Mutations in a minibinder against a Clostridium botulinum enzyme

The target is an aminotransferase class I/II-fold pyridoxal phosphate-dependent enzyme from Clostridium botulinum.

Target sequence, possibly a single domain: MVSKKLRELNFNILYSETTIIPIIIGDVEKTIEISKYLLEKCIYIPVICALSVPNGTSRLRISLMATHTKQDLELVLEKLKTIGKLLNII

Starting binder sequence: PPKYLMLGPPGEPDDPNVPVRIQGVLDPKDPKRIVWIFEANLKKGKITKDEAKKIFRDFVKKNKDKISPDELVFRVIDKDGNVTEESAEDALQ

Modelled complex:
């Protein structure tokens, strides 16, 4: 459900269909900005950026848990849509 | 303090196949703050500590508008798996 909605928003989540959903950003600076924006909205999504390889795989990594409500996930999708459009990654 | 929605663990296990990576983790002492862990993994001999420090200096310079030095930690995982951490100031010498 979340992965389908992220894909509909044009985020690059590879072929994720599990509870672990990468969101590929590529640009380290934008990934840091997204993380800080989300934290200001009281949302923590881990960030992972590989720096010693040329492919630019900077990403957010969502891990869904049974305790996440529908309202929680709708808020996350709304904030991701807002910042994604602001930074031109979607 | 405001309630935070957590969509992942506060850190990831090391990956020796990625000799240099950065992780953003929530500061356990300050929920309004991300600590950025610049991690050099020496286990597979793909990078030396000195090479990792060069990459670290470039990373700090490029991101100084987004990350202050007190938010940044230089971490080394040596060939035996021992972990050491330095402040950004110490690592930039």
């Amino acid at each position: 459900m979340v992965s389908k909605k992220l894909r509909e928003l044009n985020f690059n989540i590879l072929y994720s269909e599990t509870t672990i959903i990468p969101i590929i950003i590529g640009d380290v600076e934008k990934t840091i900005e997204i993380s800080k924006y989300l934290l200001e909205k009281c949302i923590y999504i881990p960030v992972i950026c590989a720096l010693s390889v040329p492919n630019g795989t900077s990403r957010l990594r969502i891990s869904l848990m049974a305790t996440h409500t529908k309202q929680d996930l709708e808020l996350v999708l709304e904030k991701l849509k807002t910042i994604g459009k602001l930074l031109n990654i979607i | 303090p405001p309630k935070y929605l957590m969509l992942g663990p506060p850190g990831e296990p090391d990956d020796p196949n990625v000799p240099v990576r950065i992780q953003g983790v929530l500061d356990p002492k300050d929920p309004k703050r991300i600590v950025w862990i610049f991690e050099a993994n020496l286990k597979k001999g793909k990078i030396t500590k000195d090479e990792a420090k060069k990459i670290f200096r470039d990373f700090v310079k490029k991101n100084k508008d987004k990350i202050s030095p007190d938010e940044l930690v230089f971490r080394v995982i040596d060939k035996d798996g021992n972990v050491t951490e330095e402040s950004a100031e110490d690592a930039l010498q």

The structures described here are predictions, and every binding outcome is computed from them rather than measured.

Step 1. P19L/I22T scores below the starting design, which remains the parent. On the binder's first strand, T22 keeps the backbone hydrogen bond to target C49 and still lies against C49 and L51, but offers a smaller, more polar surface than isoleucine, probably a poorer match for these nonpolar partners. Binder loop residue 19 trades packing against target S52 for a backbone hydrogen bond, and binder K66 loses its salt bridge to target E33.

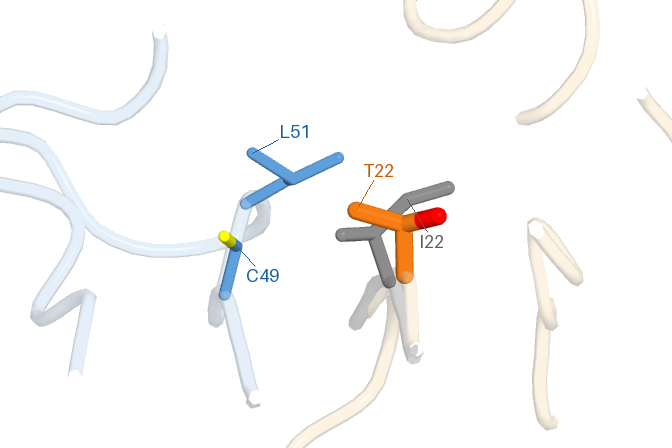
I22T is shown with the old side chain in gray, the new one in orange, and target C49 and L51 in blue. Here and below, any dashes link polar atoms that lie close in one sampled model; a bond that most other predictions lack is treated as absent in the text.

Step 2. With R21M/I22T, predicted affinity falls. On the binder's first strand, methionine settles against target C49 and A50, which arginine only grazed, while T22 keeps the partners of isoleucine. Binder E12 loses contact with target I48. Since I22T accompanies both declines, it is the likeliest cause, although it is not tested alone.

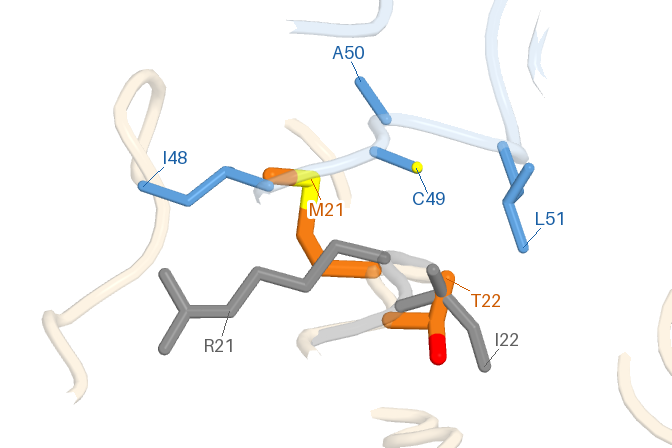
I22T and R21M beside target I48, C49, A50 and L51.

Step 3. R21P/L26V is predicted to be severely damaging. The binder cannot be placed reliably, so its new contacts are unknown. Position 21 lies between binder V20 and I22, whose backbones pair with target L51 and C49. Proline, with its constrained backbone and missing amide hydrogen, may distort this strand. Shortening binder loop residue L26 could also weaken its packing with target L39 and Y44.

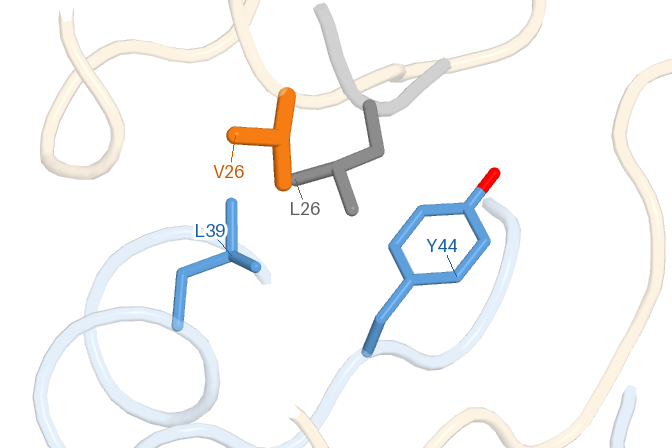
L26V with target L39 and Y44.

Step 4. V20A/I34V leaves computed binding about level, and the parent is kept. On the binder's first strand, A20 preserves valine's contacts with target L51 and S52 and adds a hydrogen bond to the S52 backbone. Binder loop residue V34 still meets target L39 but no longer Y44. Position 20 appears to work largely through its backbone, which would explain why a small side chain suffices.

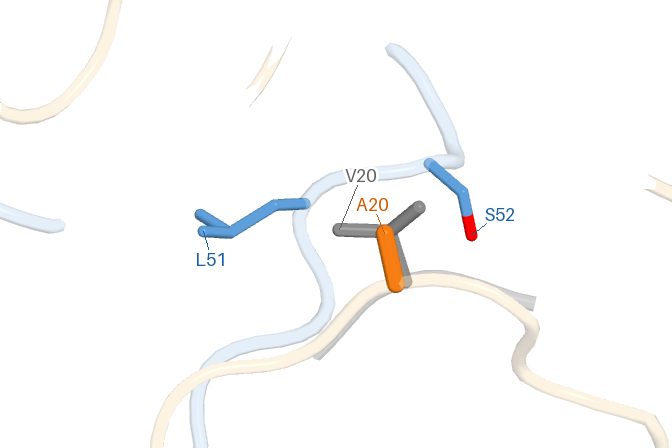
V20A next to target L51 and S52.

Step 5. P10S/E12D is predicted to be tolerated, with no clear gain, and is not carried forward. Both mutations lie in the loop preceding the binder's first strand. Serine fits more closely against target Y44 than proline did. Aspartate keeps the salt bridge to target R61 but, being shorter than glutamate, gives up contact with target I48. The charge may matter more here than the length.

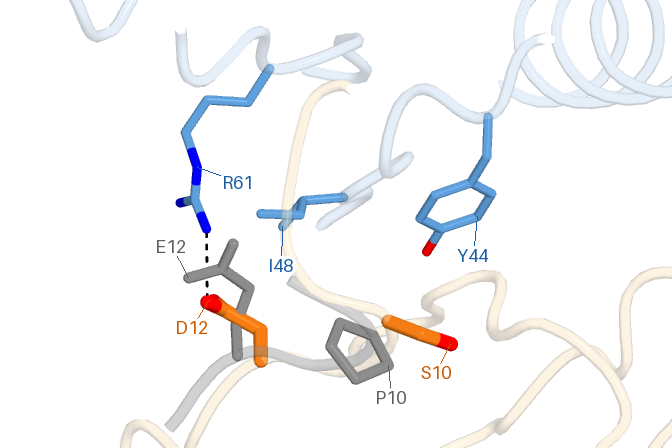
E12D and P10S near target Y44, I48 and R61.

Step 6. The predicted effect of L5D/L26F is strongly negative. No dependable arrangement emerges for this pair of loop mutations. In the parent, binder L5 forms backbone hydrogen bonds with target C42 and Y44 and rests against D72 and V76. Aspartate would put a negative charge beside another carboxylate and a hydrophobic side chain, a plausible source of the loss. Phenylalanine at binder position 26 may also crowd target L39 and Y44.

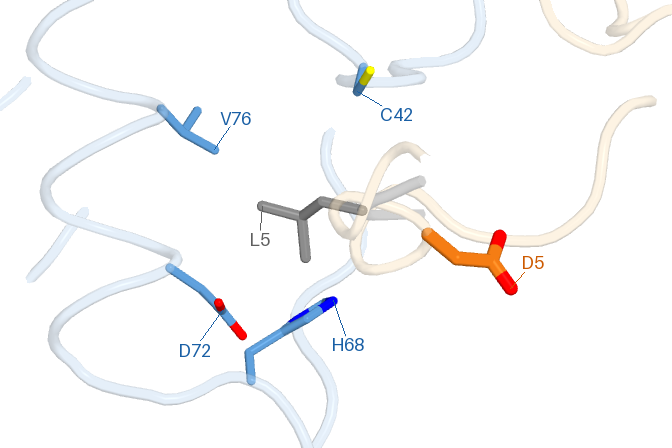
L5D, with the variant laid onto the parent's pose, among target C42, H68, D72 and V76.

Step 7. Computed binding goes down with L26E/K66G. The binder's loop leucine covered target L39 and Y44, whereas glutamate only brushes Y44. Glycine in the binder's first helix keeps the backbone hydrogen bond to target K36 but loses lysine's contacts with E29 and E33, including the salt bridge. The backbone bond from binder G24 to target V47 also disappears. Both mutations remove interactions, so either could be responsible.

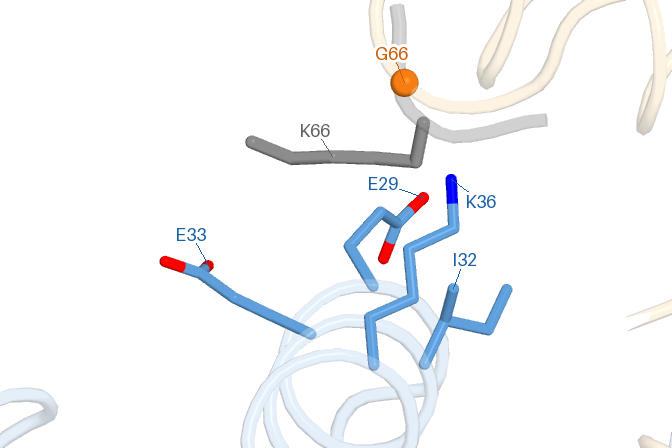
K66G opposite target E29, I32, E33 and K36.

Step 8. P19N/V25Q scores below the parent. Both are binder loop positions. Proline lay against target S52, while asparagine finds no lasting partner, and glutamine is as marginal to target Y44 as valine was. Binder I34 shifts its contact from target Y44 to S35. Removing proline may loosen the approach to the first strand, a reading that also fits step 1.

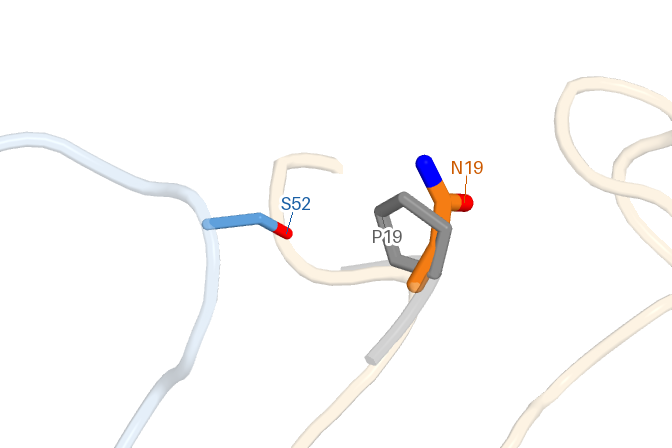
P19N beside target S52.

Step 9. With V25P/I34M, predicted affinity rises, and this design becomes the parent. Just past the binder's first strand, P25 nestles against target L39 and Y44, where valine hardly reached Y44. Binder loop residue M34 retains target L39 but releases Y44. Binder P10 and F59 gain contact with target Y44 and I32, respectively. The added nonpolar packing apparently outweighs the loss of hydrogen bonds from binder P9 and G24 to target Y44, and of the salt bridge to target E33. Neither mutation is isolated.

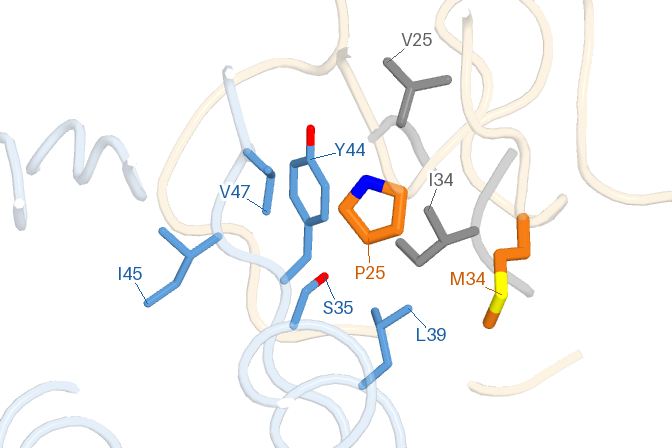
V25P and I34M with target S35, L39, Y44, I45 and V47.

Step 10. G8H/G24V scores far below the new parent. The modelled complex is too uncertain for its contacts to be read. In the parent, binder loop residue G8 passes close to target Y44, P46 and S63, and binder strand residue G24 pairs with the backbone of target V47. Side chains at these glycines may obstruct that close approach or disfavor the local backbone shape.

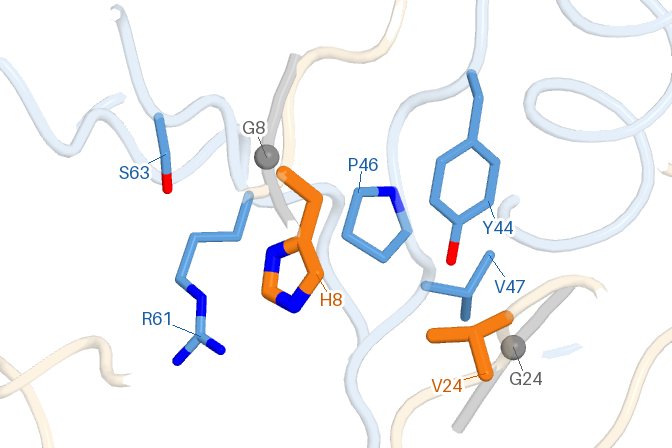
G8H and G24V among target Y44, P46, V47, R61 and S63.

Step 11. For P25Y/K66S, the predicted effect is negative. Despite its size, tyrosine in the binder loop only skims target Y44 and loses proline's contact with L39. Serine in the binder helix keeps the backbone bond to target K36 but leaves I32 and E33. Binder W36 and F59 also separate from target S35 and I32, respectively. Packing thins at both sites, which probably accounts for the decline.

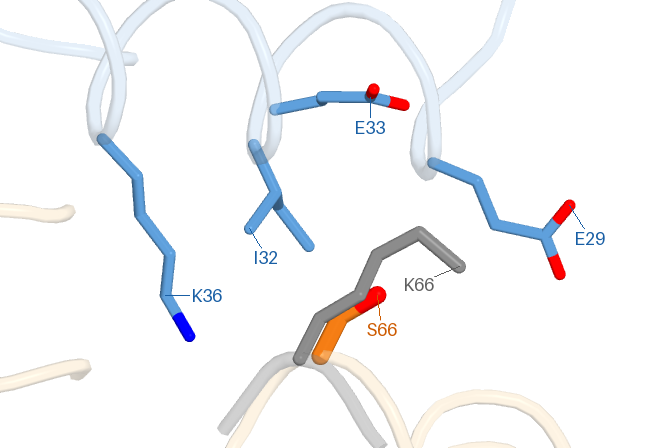
K66S facing target E29, I32, E33 and K36.

Step 12. P25I/K66R is predicted to be damaging. Arginine conserves the charge on the binder helix and the contacts with target E33 and K36, while exchanging I32 for E29. Isoleucine in the binder loop makes only glancing contact with target Y44, as valine, glutamine and tyrosine did. This suggests that position 25 depends on proline's ring shape more than on hydrophobicity, though arginine may share the cost.

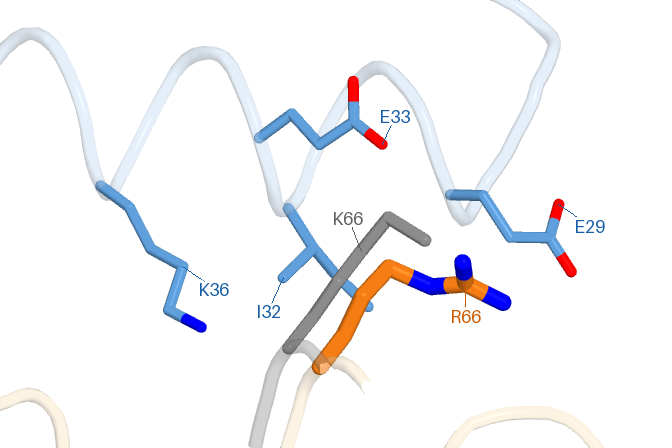
K66R alongside target E29, I32, E33 and K36.

Step 13. Predicted affinity falls sharply with G24I/W36Y. On the binder's first strand, I24 loses the backbone hydrogen bond to target V47 and gains no firm packing. On the second strand, Y36 reaches only target I32, where the larger tryptophan also covered S35 and V47. Binder P25 comes away from target L39 and Y44. Together with step 10, this suggests that a branched side chain at position 24 disrupts the strand pairing.

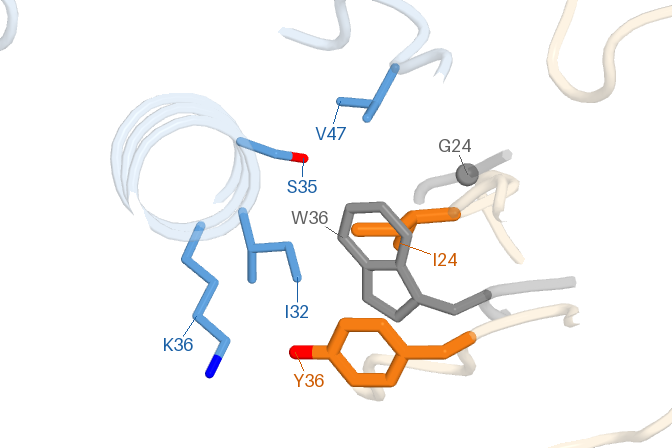
G24I and W36Y with target I32, S35, K36 and V47.

Step 14. V18L/I67K has a negative predicted effect. Of these binder loop residues, L18 meets target A50 just as valine did. K67, however, abandons isoleucine's contact with target I32 and lies loosely near E29 and E33 without forming a salt bridge. Neighboring binder K66 loses its hold on target I32 and K36. Nearby opposite charges seem a poor substitute for hydrophobic packing.

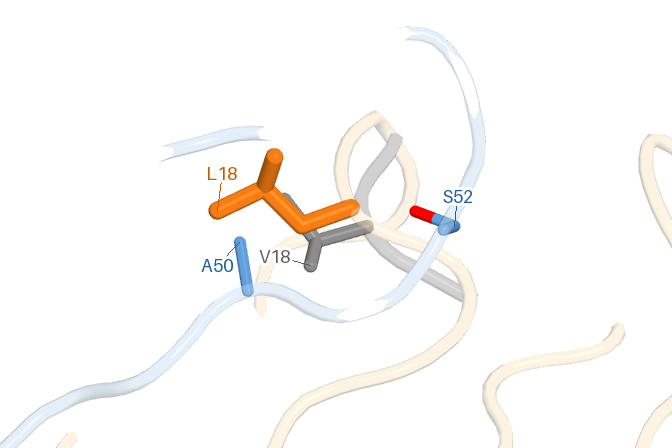
V18L near target A50 and S52.

Step 15. Under G8Q/I55L, computed binding goes down. Glutamine in the binder loop gains contact with target Y44 and P46, while leucine in the binder helix stays at the fringe of the interface. Binder P10, E12 and W36 lose contact with target Y44, I48 and S35, respectively. These mixed changes do not clearly explain the result, though accommodating glutamine may displace the rest of the loop.

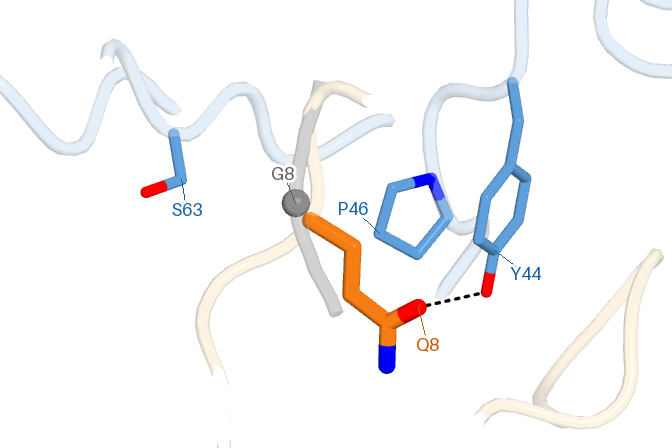
G8Q beside target Y44, P46 and S63.

Step 16. Q23H/I55Y is predicted to be advantageous, and both mutations are kept. From the binder helix, tyrosine lies against target L51 and S52, where isoleucine scarcely reached L51, and binder F59 gives up its own contact with that leucine. On the binder's first strand, H23 remains as peripheral to target V47 as glutamine was. The aromatic ring's longer reach is the likelier explanation, although the mutations are not tested separately.

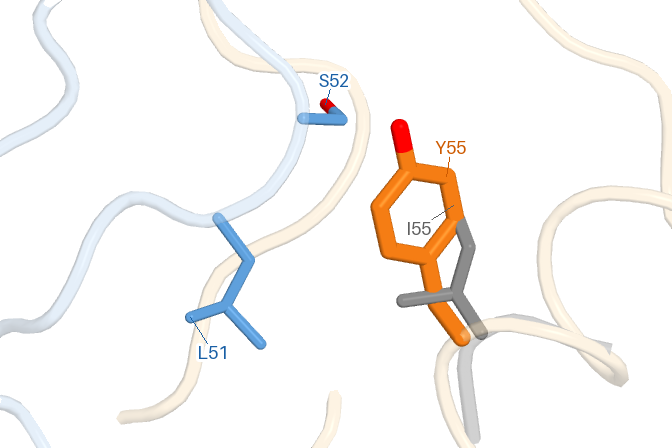
I55Y with target L51 and S52.

The best design carries Q23H/V25P/I34M/I55Y. It scores far above the starting design, and its interface is predicted with confidence.

Final binder sequence: PPKYLMLGPPGEPDDPNVPVRIHGPLDPKDPKRMVWIFEANLKKGKITKDEAKKYFRDFVKKNKDKISPDELVFRVIDKDGNVTEESAEDALQ

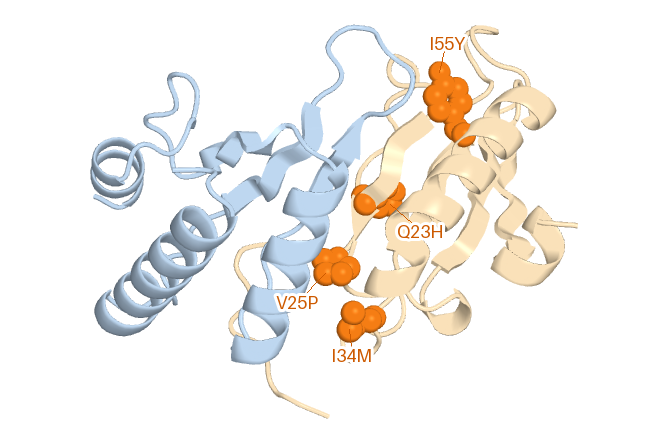
The whole final complex, with the target in pale blue, the binder in pale orange, and side chains that differ from the start as orange spheres.

The predictions favor a binder that pairs with the target's backbone along two stretches. Binder L5 and L7 hydrogen-bond to target C42, Y44 and S63, while binder V20, I22 and G24 pair with target L51, C49 and V47. The favored residues are leucine at binder position 5, isoleucine at 22, proline at 19 and glycine at 8 and 24. Position 20 tolerates alanine, and either acidic residue at 12 can bridge to target R61.

Around this framework, the predictions favor nonpolar and aromatic cover. Binder P25, L26 and M34 share the patch formed by target L39 and Y44. Binder W36, F59, K66 and I67 gather around target I32, and binder F38 and Y55 meet target L51.

The changes to avoid in the binder appear to be acidic residues at 5 or 26, lysine at 67, threonine at 22, proline at 21, bulk at 8 or 24, and replacement of P25 or K66. Because every step combines mutations, these preferences remain inferences, best supported where several steps agree.